# Fitting a nanobody to a helical face of NifW

The surface this nanobody covered was a largely helical patch of NifW, the nitrogenase-stabilizing/protective protein from an unclassified Agarivorans. Leucines and a phenylalanine formed a nonpolar area, bordered by an arginine and other polar side chains.

Target sequence: MLVHAIEDPKLQQQIANLSSAESFLEFFKVSYQPNLLQVKRVVYLRLLGQVLSEQQCSNFNEFKAAVAKAYCLLEKGVVLAHAAPACKTCSGC

Starting nanobody: QVQLVESGGGLVQAGGSLRLSCAASRSSFRIGGMGWYRQAPGKQRELVADIYSPVLILYADSVKGRFTIARDNAKNTAYLQMNSLKPEDTAVYYCNAYIPSNPDEDLWGQGTQVTVSS

Predicted structure:
Amino acid sequence: MLVHAIEDPKLQQQIANLSSAESFLEFFKVSYQPNLLQVKRVVYLRLLGQVLSEQQCSNFNEFKAAVAKAYCLLEKGVVLAHAAPACKTCSGC
Amino acid sequence: QVQLVESGGGLVQAGGSLRLSCAASRSSFRIGGMGWYRQAPGKQRELVADIYSPVLILYADSVKGRFTIARDNAKNTAYLQMNSLKPEDTAVYYCNAYIPSNPDEDLWGQGTQVTVSS
Repeated sequence: MLVHAIEDPKLQQQIANLSSAESFLEFFKVSYQPNLLQVKRVVYLRLLGQVLSEQQCSNFNEFKAAVAKAYCLLEKGVVLAHAAPACKTCSGC
Repeated sequence: QVQLVESGGGLVQAGGSLRLSCAASRSSFRIGGMGWYRQAPGKQRELVADIYSPVLILYADSVKGRFTIARDNAKNTAYLQMNSLKPEDTAVYYCNAYIPSNPDEDLWGQGTQVTVSS
């Protein structure tokens, strides 16, 4: 089931064509360390999936914020815990 | 205890199609992501496809455009539609699932054999 709240059908198609952690970061213009991402790609994708499940992103800027938040969590070494929608003290992201 | 049950493997001619299914037999826990990996004899297990959310779906380059992963969250079931199969796709295919409450422990199916003859 696709996210039903995306405002722009072109954005929805563009996101559907992204095929890697790197392509998500690059498309949304979020800087990242390539060597870190290569080693922790699955961890990043799981963090991004969790952030997206907590937010209803509908436009480019909201998606960019989610992609950036997931990367910030990756850099801080945050291990995603069950139902962690509000870990305010552990993220600073 | 959550178990993953795979089905849909088998023998098929090159150019043919198969659809794999993977269901979580019991799901008192939230399943965060599901995916498919494969392992050919003498090779390391490699990612085929992962679905992390409706907008976050990833494929290995070797299968992109030929394979499609989908998920039915109500049934905790992932599907892998494999089209235009090649002999190089021959492998044991394993279902994988991630439980966010247990981030260091993935669930794995027993594997299902896919054999593509030329």

Each chain is numbered sequentially, without an antibody numbering scheme. At the start, the nanobody's CDR2 loop lay across the nonpolar area, while CDR3 met target Arg46. Nothing was measured at the bench: every structure and outcome came from computational prediction.

## Tyr59 to Phe and Tyr98 to Arg

The first variant paired Tyr59 to Phe in CDR2 with Tyr98 to Arg in CDR3, and it underperformed the starting design in silico. Tyr59 had only grazed target Ser19, whereas Tyr98 had rested against target Arg46. The variant could not be placed reliably. Putting one arginine beside another may have caused repulsion, but neither replacement was tested alone.

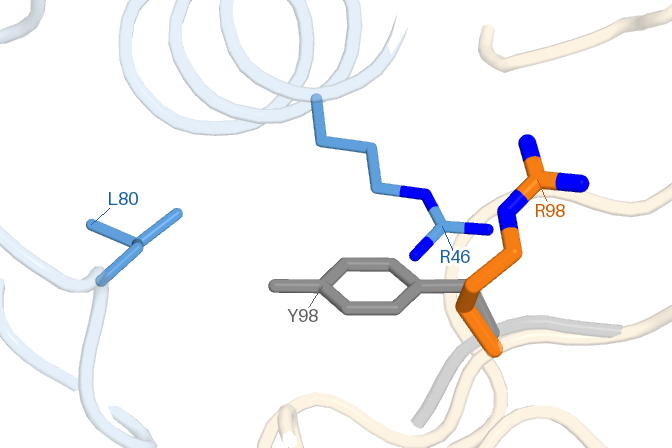
Tyr98 to Arg is overlaid on the earlier pose near target Arg46 and Leu80, with the old side chain gray, the new one orange and target residues blue. Each close-up shows one of several predicted models, with close polar atoms joined by dashes; some don't hold up in repeat predictions, and the text doesn't count them.

## Val55 to Arg

Val55 to Arg, in CDR2, underperformed by a wide margin, leaving no dependable pose. The valine had sat at the fringe of target Ile6, Ile15, Phe24, Leu52 and Phe63. Such nonpolar surroundings probably offered nothing to compensate a long, charged side chain.

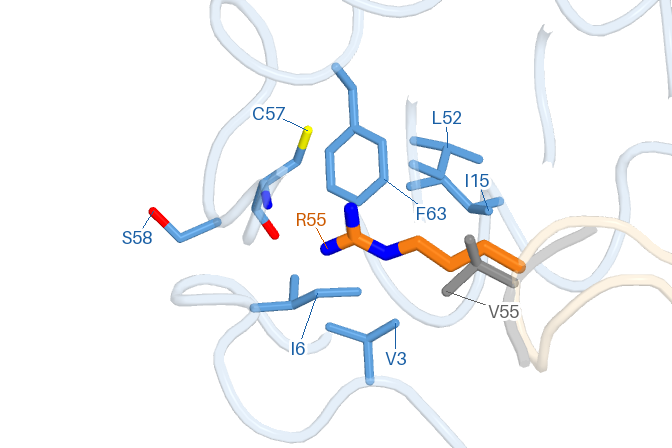
Val55 to Arg is overlaid on the earlier pose among target Ile6, Ile15, Leu52 and Phe63.

## Leu56 to Val

Shortening CDR2's Leu56 to Val made no appreciable difference, so the starting design remained the current lead. Leucine had reached target Phe24, Leu45, Leu48 and Leu52, while valine kept Phe24 and Leu48. That smaller hydrophobic footprint was apparently sufficient.

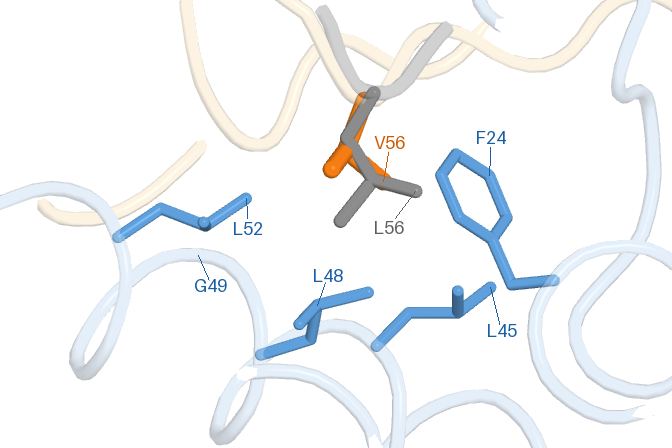
Leu56 to Val is shown with target Phe24, Leu45, Leu48 and Leu52.

## Tyr52 to Phe

With Tyr52 to Phe in CDR2, the variant outperformed the start in silico and became the current lead. Either ring lay against target Leu45 and Arg46. Elsewhere, binder Ser53 gained packing with target Gly49, and binder Val55 with target Leu52, while Leu58 left target Ser20 and framework Lys64 lost its hydrogen bond to target Ser19. Removing the hydroxyl may have let the loop settle closer to the helix.

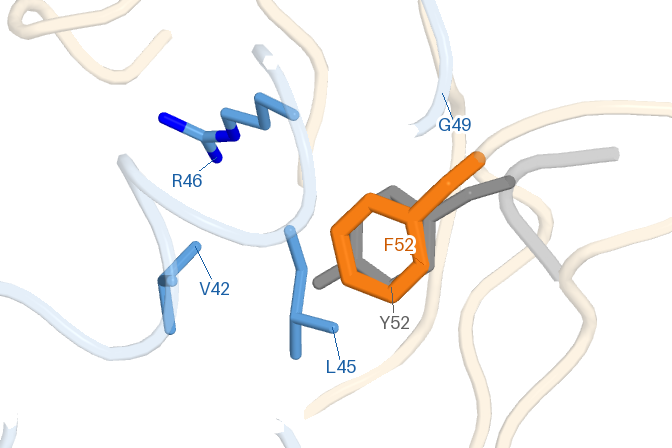
Tyr52 to Phe is shown beside target Val42, Leu45, Arg46 and Gly49.

## Val55 to Ala

Trimming Val55 to Ala gave a variant that greatly underperformed the current lead. The valine now leaned on target His4 and Leu52, and alanine yielded no trustworthy placement. In this version of the loop, the valine's extra methyl groups may have supplied needed packing.

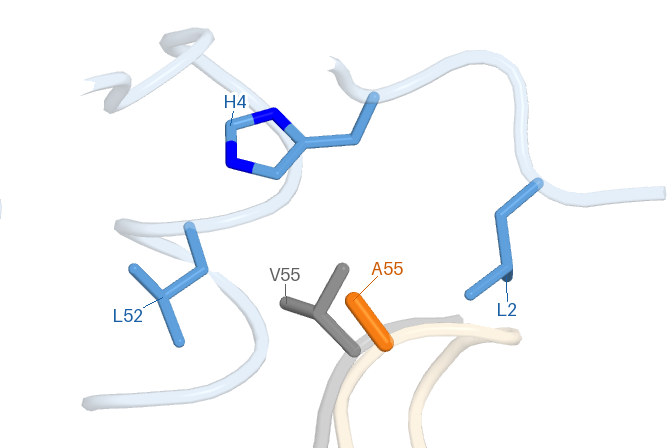
Val55 to Ala is overlaid on the earlier pose near target Leu2, His4 and Leu52.

## Ser53 to Met

The CDR2 replacement Ser53 to Met underperformed in silico. Serine had fitted against target Gly49, but methionine only brushed that glycine and the target's own Ser53, and binder Leu56 lost its packing with target Leu45. A glycine lets a partner approach a helix closely, so the longer side chain probably disturbed a tight fit.

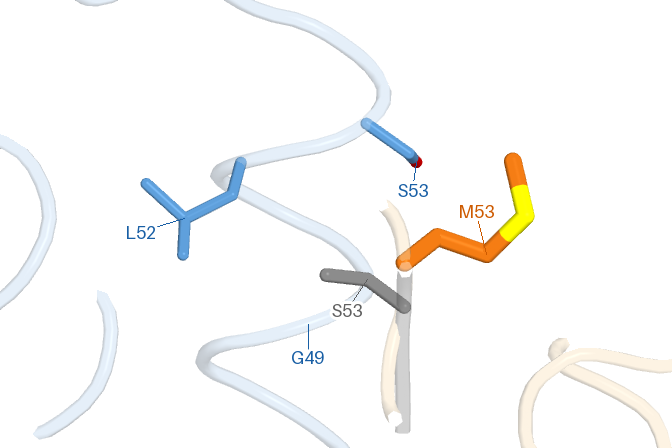
Binder Ser53 to Met is shown facing target Gly49, Leu52 and Ser53.

## Phe52 to Val and Ser53 to Pro

Together, Phe52 to Val and Ser53 to Pro underperformed heavily. The original pair had covered target Leu45, Arg46 and Gly49, and no reliable complex emerged without them. Valine lacks the ring's reach and proline constrains the backbone, so either could have been responsible.

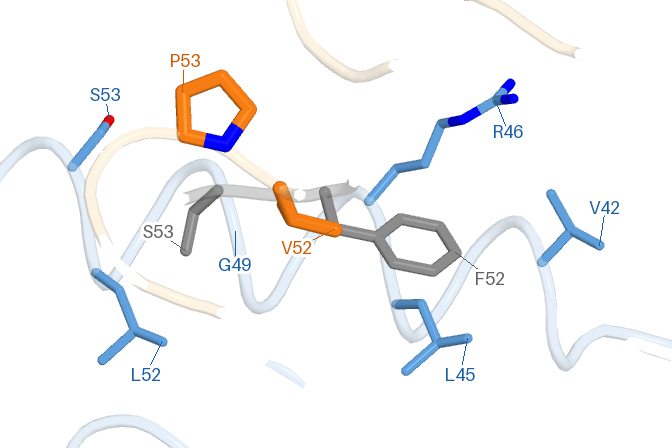
Phe52 to Val and Ser53 to Pro are shown with target Leu45, Arg46 and Gly49.

## Leu58 to Asn

Changing CDR2's Leu58 to Asn made the nanobody underperform severely, with its position on NifW uncertain. Leucine had nestled against target Phe24 and Leu45. An amide there would presumably give up water without finding hydrogen-bond partners on those side chains.

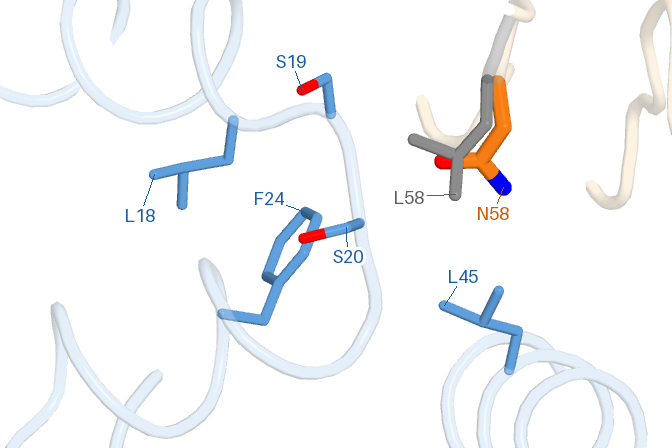
Leu58 to Asn is overlaid on the earlier pose near target Ser19, Phe24 and Leu45.

## Leu58 to Gln

Leu58 to Gln also underperformed by a large margin and gave no credible pose. A longer amide did not substitute for leucine against target Phe24 and Leu45, which pointed to polarity, more than reach, as the difficulty.

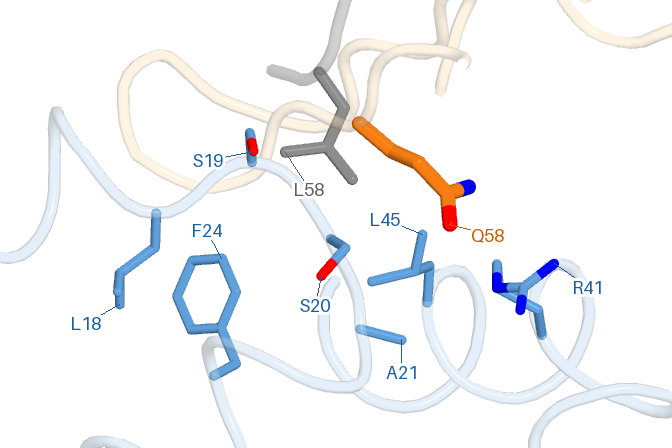
Leu58 to Gln is shown among target Ser19, Phe24, Arg41 and Leu45.

## Phe52 to Ile and Asp104 to Glu

A variant combining Phe52 to Ile with CDR3's Asp104 to Glu underperformed in silico. Where the ring had pressed on target Leu45 and Arg46, isoleucine merely skimmed Leu45, Leu48 and Gly49. Asp104 had formed a salt bridge with target Lys40, whereas glutamate only grazed target Val79.

Binder Val55 and Leu56 also lost packing with the target's leucines. New contacts, including a salt bridge from binder Asp50 to target Arg46, evidently did not compensate, though the cost could not be assigned to either replacement.

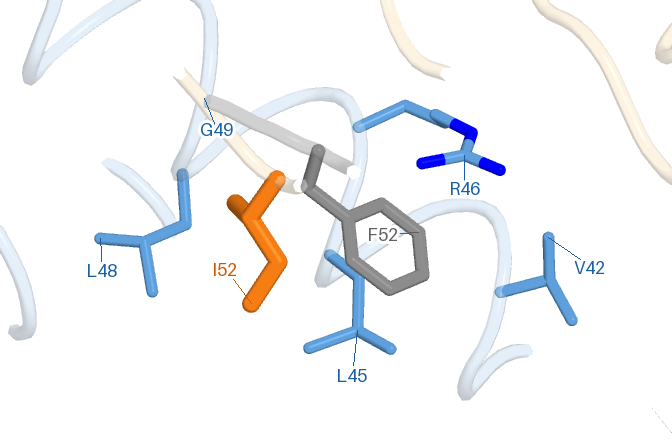
Phe52 to Ile is shown with target Leu45, Arg46, Leu48 and Gly49.

## Leu58 to Ile

Leu58 to Ile outperformed the current lead and was carried forward alongside Phe52. The side chain kept target Phe24 and exchanged target Leu45 for Ser19. Taken with the amide variants, this suggested a hydrophobic site where branching nearer the backbone fitted better.

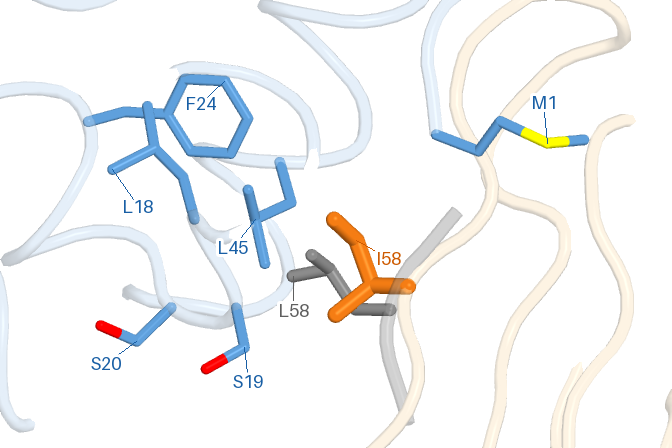
Leu58 to Ile is shown beside target Ser19, Phe24 and Leu45.

## Asn96 to Val

At the base of CDR3, Asn96 to Val underperformed drastically in silico. Asparagine had hydrogen-bonded to target Arg46, and the valine variant had no well-defined pose. A valine side chain cannot accept that bond, which likely contributed to the loss.

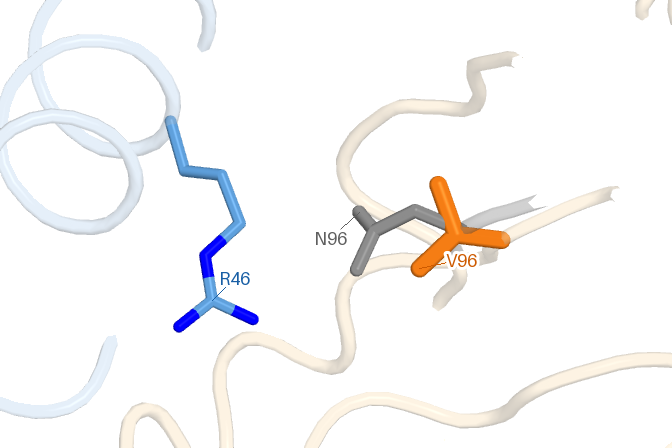
Asn96 to Val is shown next to target Arg46.

## Asp106 to Ser

The variant carrying Asp106 to Ser in CDR3 outperformed the current lead and took its place. A salt bridge to target Arg46 became a hydrogen bond. That exchange alone did not explain the gain, although a small neutral group may have been less costly to shield from water.

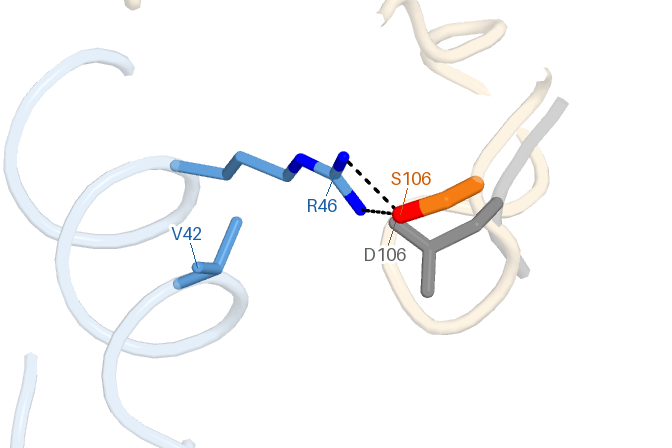
Asp106 to Ser is shown with target Val42 and Arg46.

## Ser106 to Tyr

Enlarging Ser106 to Tyr caused the design to underperform sharply. Serine had hydrogen-bonded to target Arg46, while tyrosine left the complex unresolved. Both carry a hydroxyl, but the ring holds it much farther out and probably crowded the arginine.

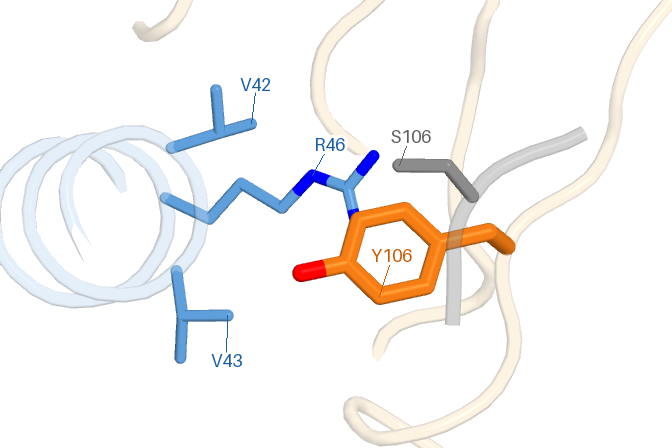
Ser106 to Tyr is shown near target Val42, Val43 and Arg46.

## Val55 to Leu and Ser106 to Asp

Val55 to Leu, combined with the reversion Ser106 to Asp, underperformed in silico. Position 55 shifted from target Leu52 and Ser53 to Phe63, and aspartate restored the salt bridge with target Arg46. Binder Ser53 lost its hydrogen bonds to the target's Gly49 backbone and Ser53, and framework Tyr37 came off target Val42. Aspartate had already compared unfavorably with serine, so leucine's own effect remained unclear.

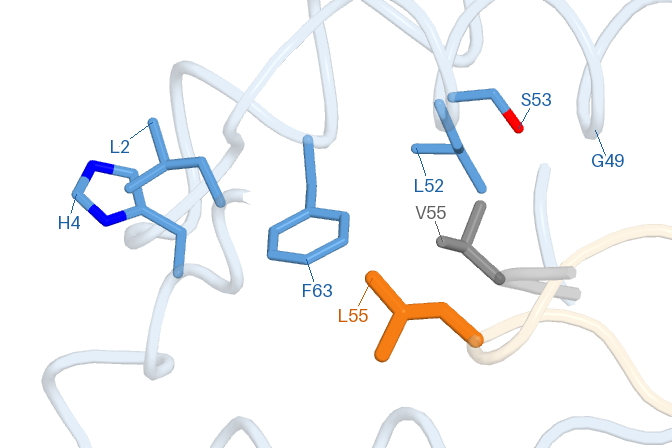
Val55 to Leu is shown among target Leu52, Ser53 and Phe63.

## Pro103 to Tyr

Pro103 to Tyr, in CDR3, performed on a par with the current lead and was not retained. The backbone hydrogen bond to target Arg46 survived, and the ring added packing with target Val43 and Leu47. Binder Val55 gained packing and a backbone hydrogen bond with target Val3. However, binder Leu56 left target Phe24, and Asp104 traded its salt bridge with target Lys40 for contact with Val43. Gains and losses seemed to cancel.

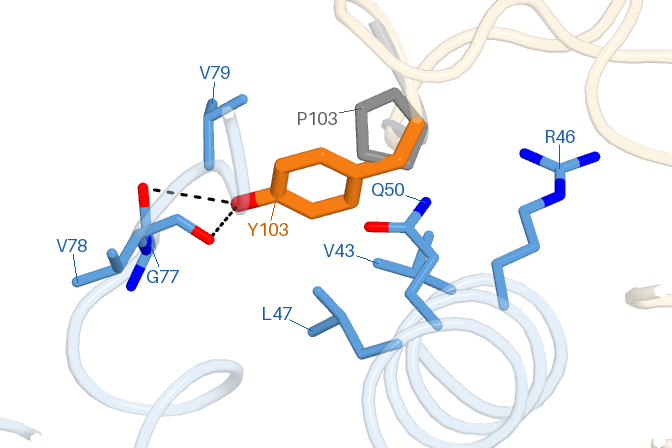
Pro103 to Tyr is shown with target Val43, Arg46 and Leu47.

## Val55 to Ala and Pro100 to Ser

Pairing Val55 to Ala with CDR3's Pro100 to Ser outperformed the current lead in silico, and both replacements were kept. Alanine preserved valine's packing against target Leu52 and Ser53. Proline had scarcely reached target Gln50, whereas Ser100 made a backbone hydrogen bond to it, perhaps because replacing proline frees a backbone NH and relaxes the loop.

Alanine alone had been strongly unfavorable earlier, but that was before Ile58 and Ser106 arrived. Either that changed background or Ser100 could have accounted for the difference.

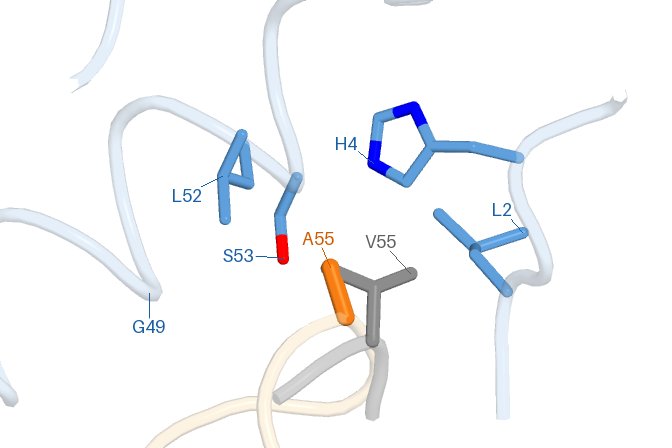
Val55 to Ala is shown near target His4, Leu52 and Ser53.

## The resulting nanobody

The last variant was the best overall and far outperformed the start in silico. It carried Tyr52 to Phe, Val55 to Ala, Leu58 to Ile, Pro100 to Ser and Asp106 to Ser.

Final sequence: QVQLVESGGGLVQAGGSLRLSCAASRSSFRIGGMGWYRQAPGKQRELVADIFSPALIIYADSVKGRFTIARDNAKNTAYLQMNSLKPEDTAVYYCNAYISSNPDESLWGQGTQVTVSS

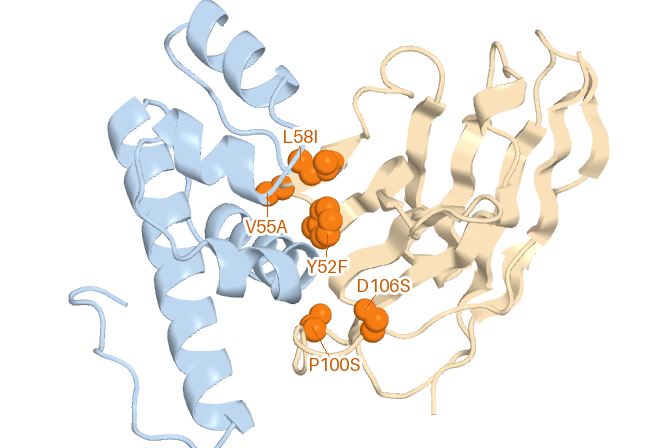
The final complex is shown with NifW pale blue, the nanobody pale orange and side chains that differ from the start as orange spheres.

## What NifW wanted from a binder

The predictions favored a closely fitted, mostly hydrophobic CDR2 over target Phe24, Leu45, Leu48 and Leu52. On the binder, that meant phenylalanine at 52, a small serine at 53, leucine or valine at 56 and isoleucine at 58. Position 55 suited a compact nonpolar residue, with alanine acceptable only in some contexts.

Around target Arg46, they favored a polar CDR3 network built from Asn96, Ser106 and the backbone at 103 and 105, with Tyr98 packed alongside. Binder Ser100 and Asp104 extended the modelled interface to target Gln50 and Lys40, although neither contribution was isolated.

The clearest things to avoid in the binder were arginine at 55, amides at 58, bulk at 53 or 106, and loss of the hydrogen-bonding side chain at 96. Paired replacements argued more tentatively against removing the ring at 52 or placing a positive charge at 98.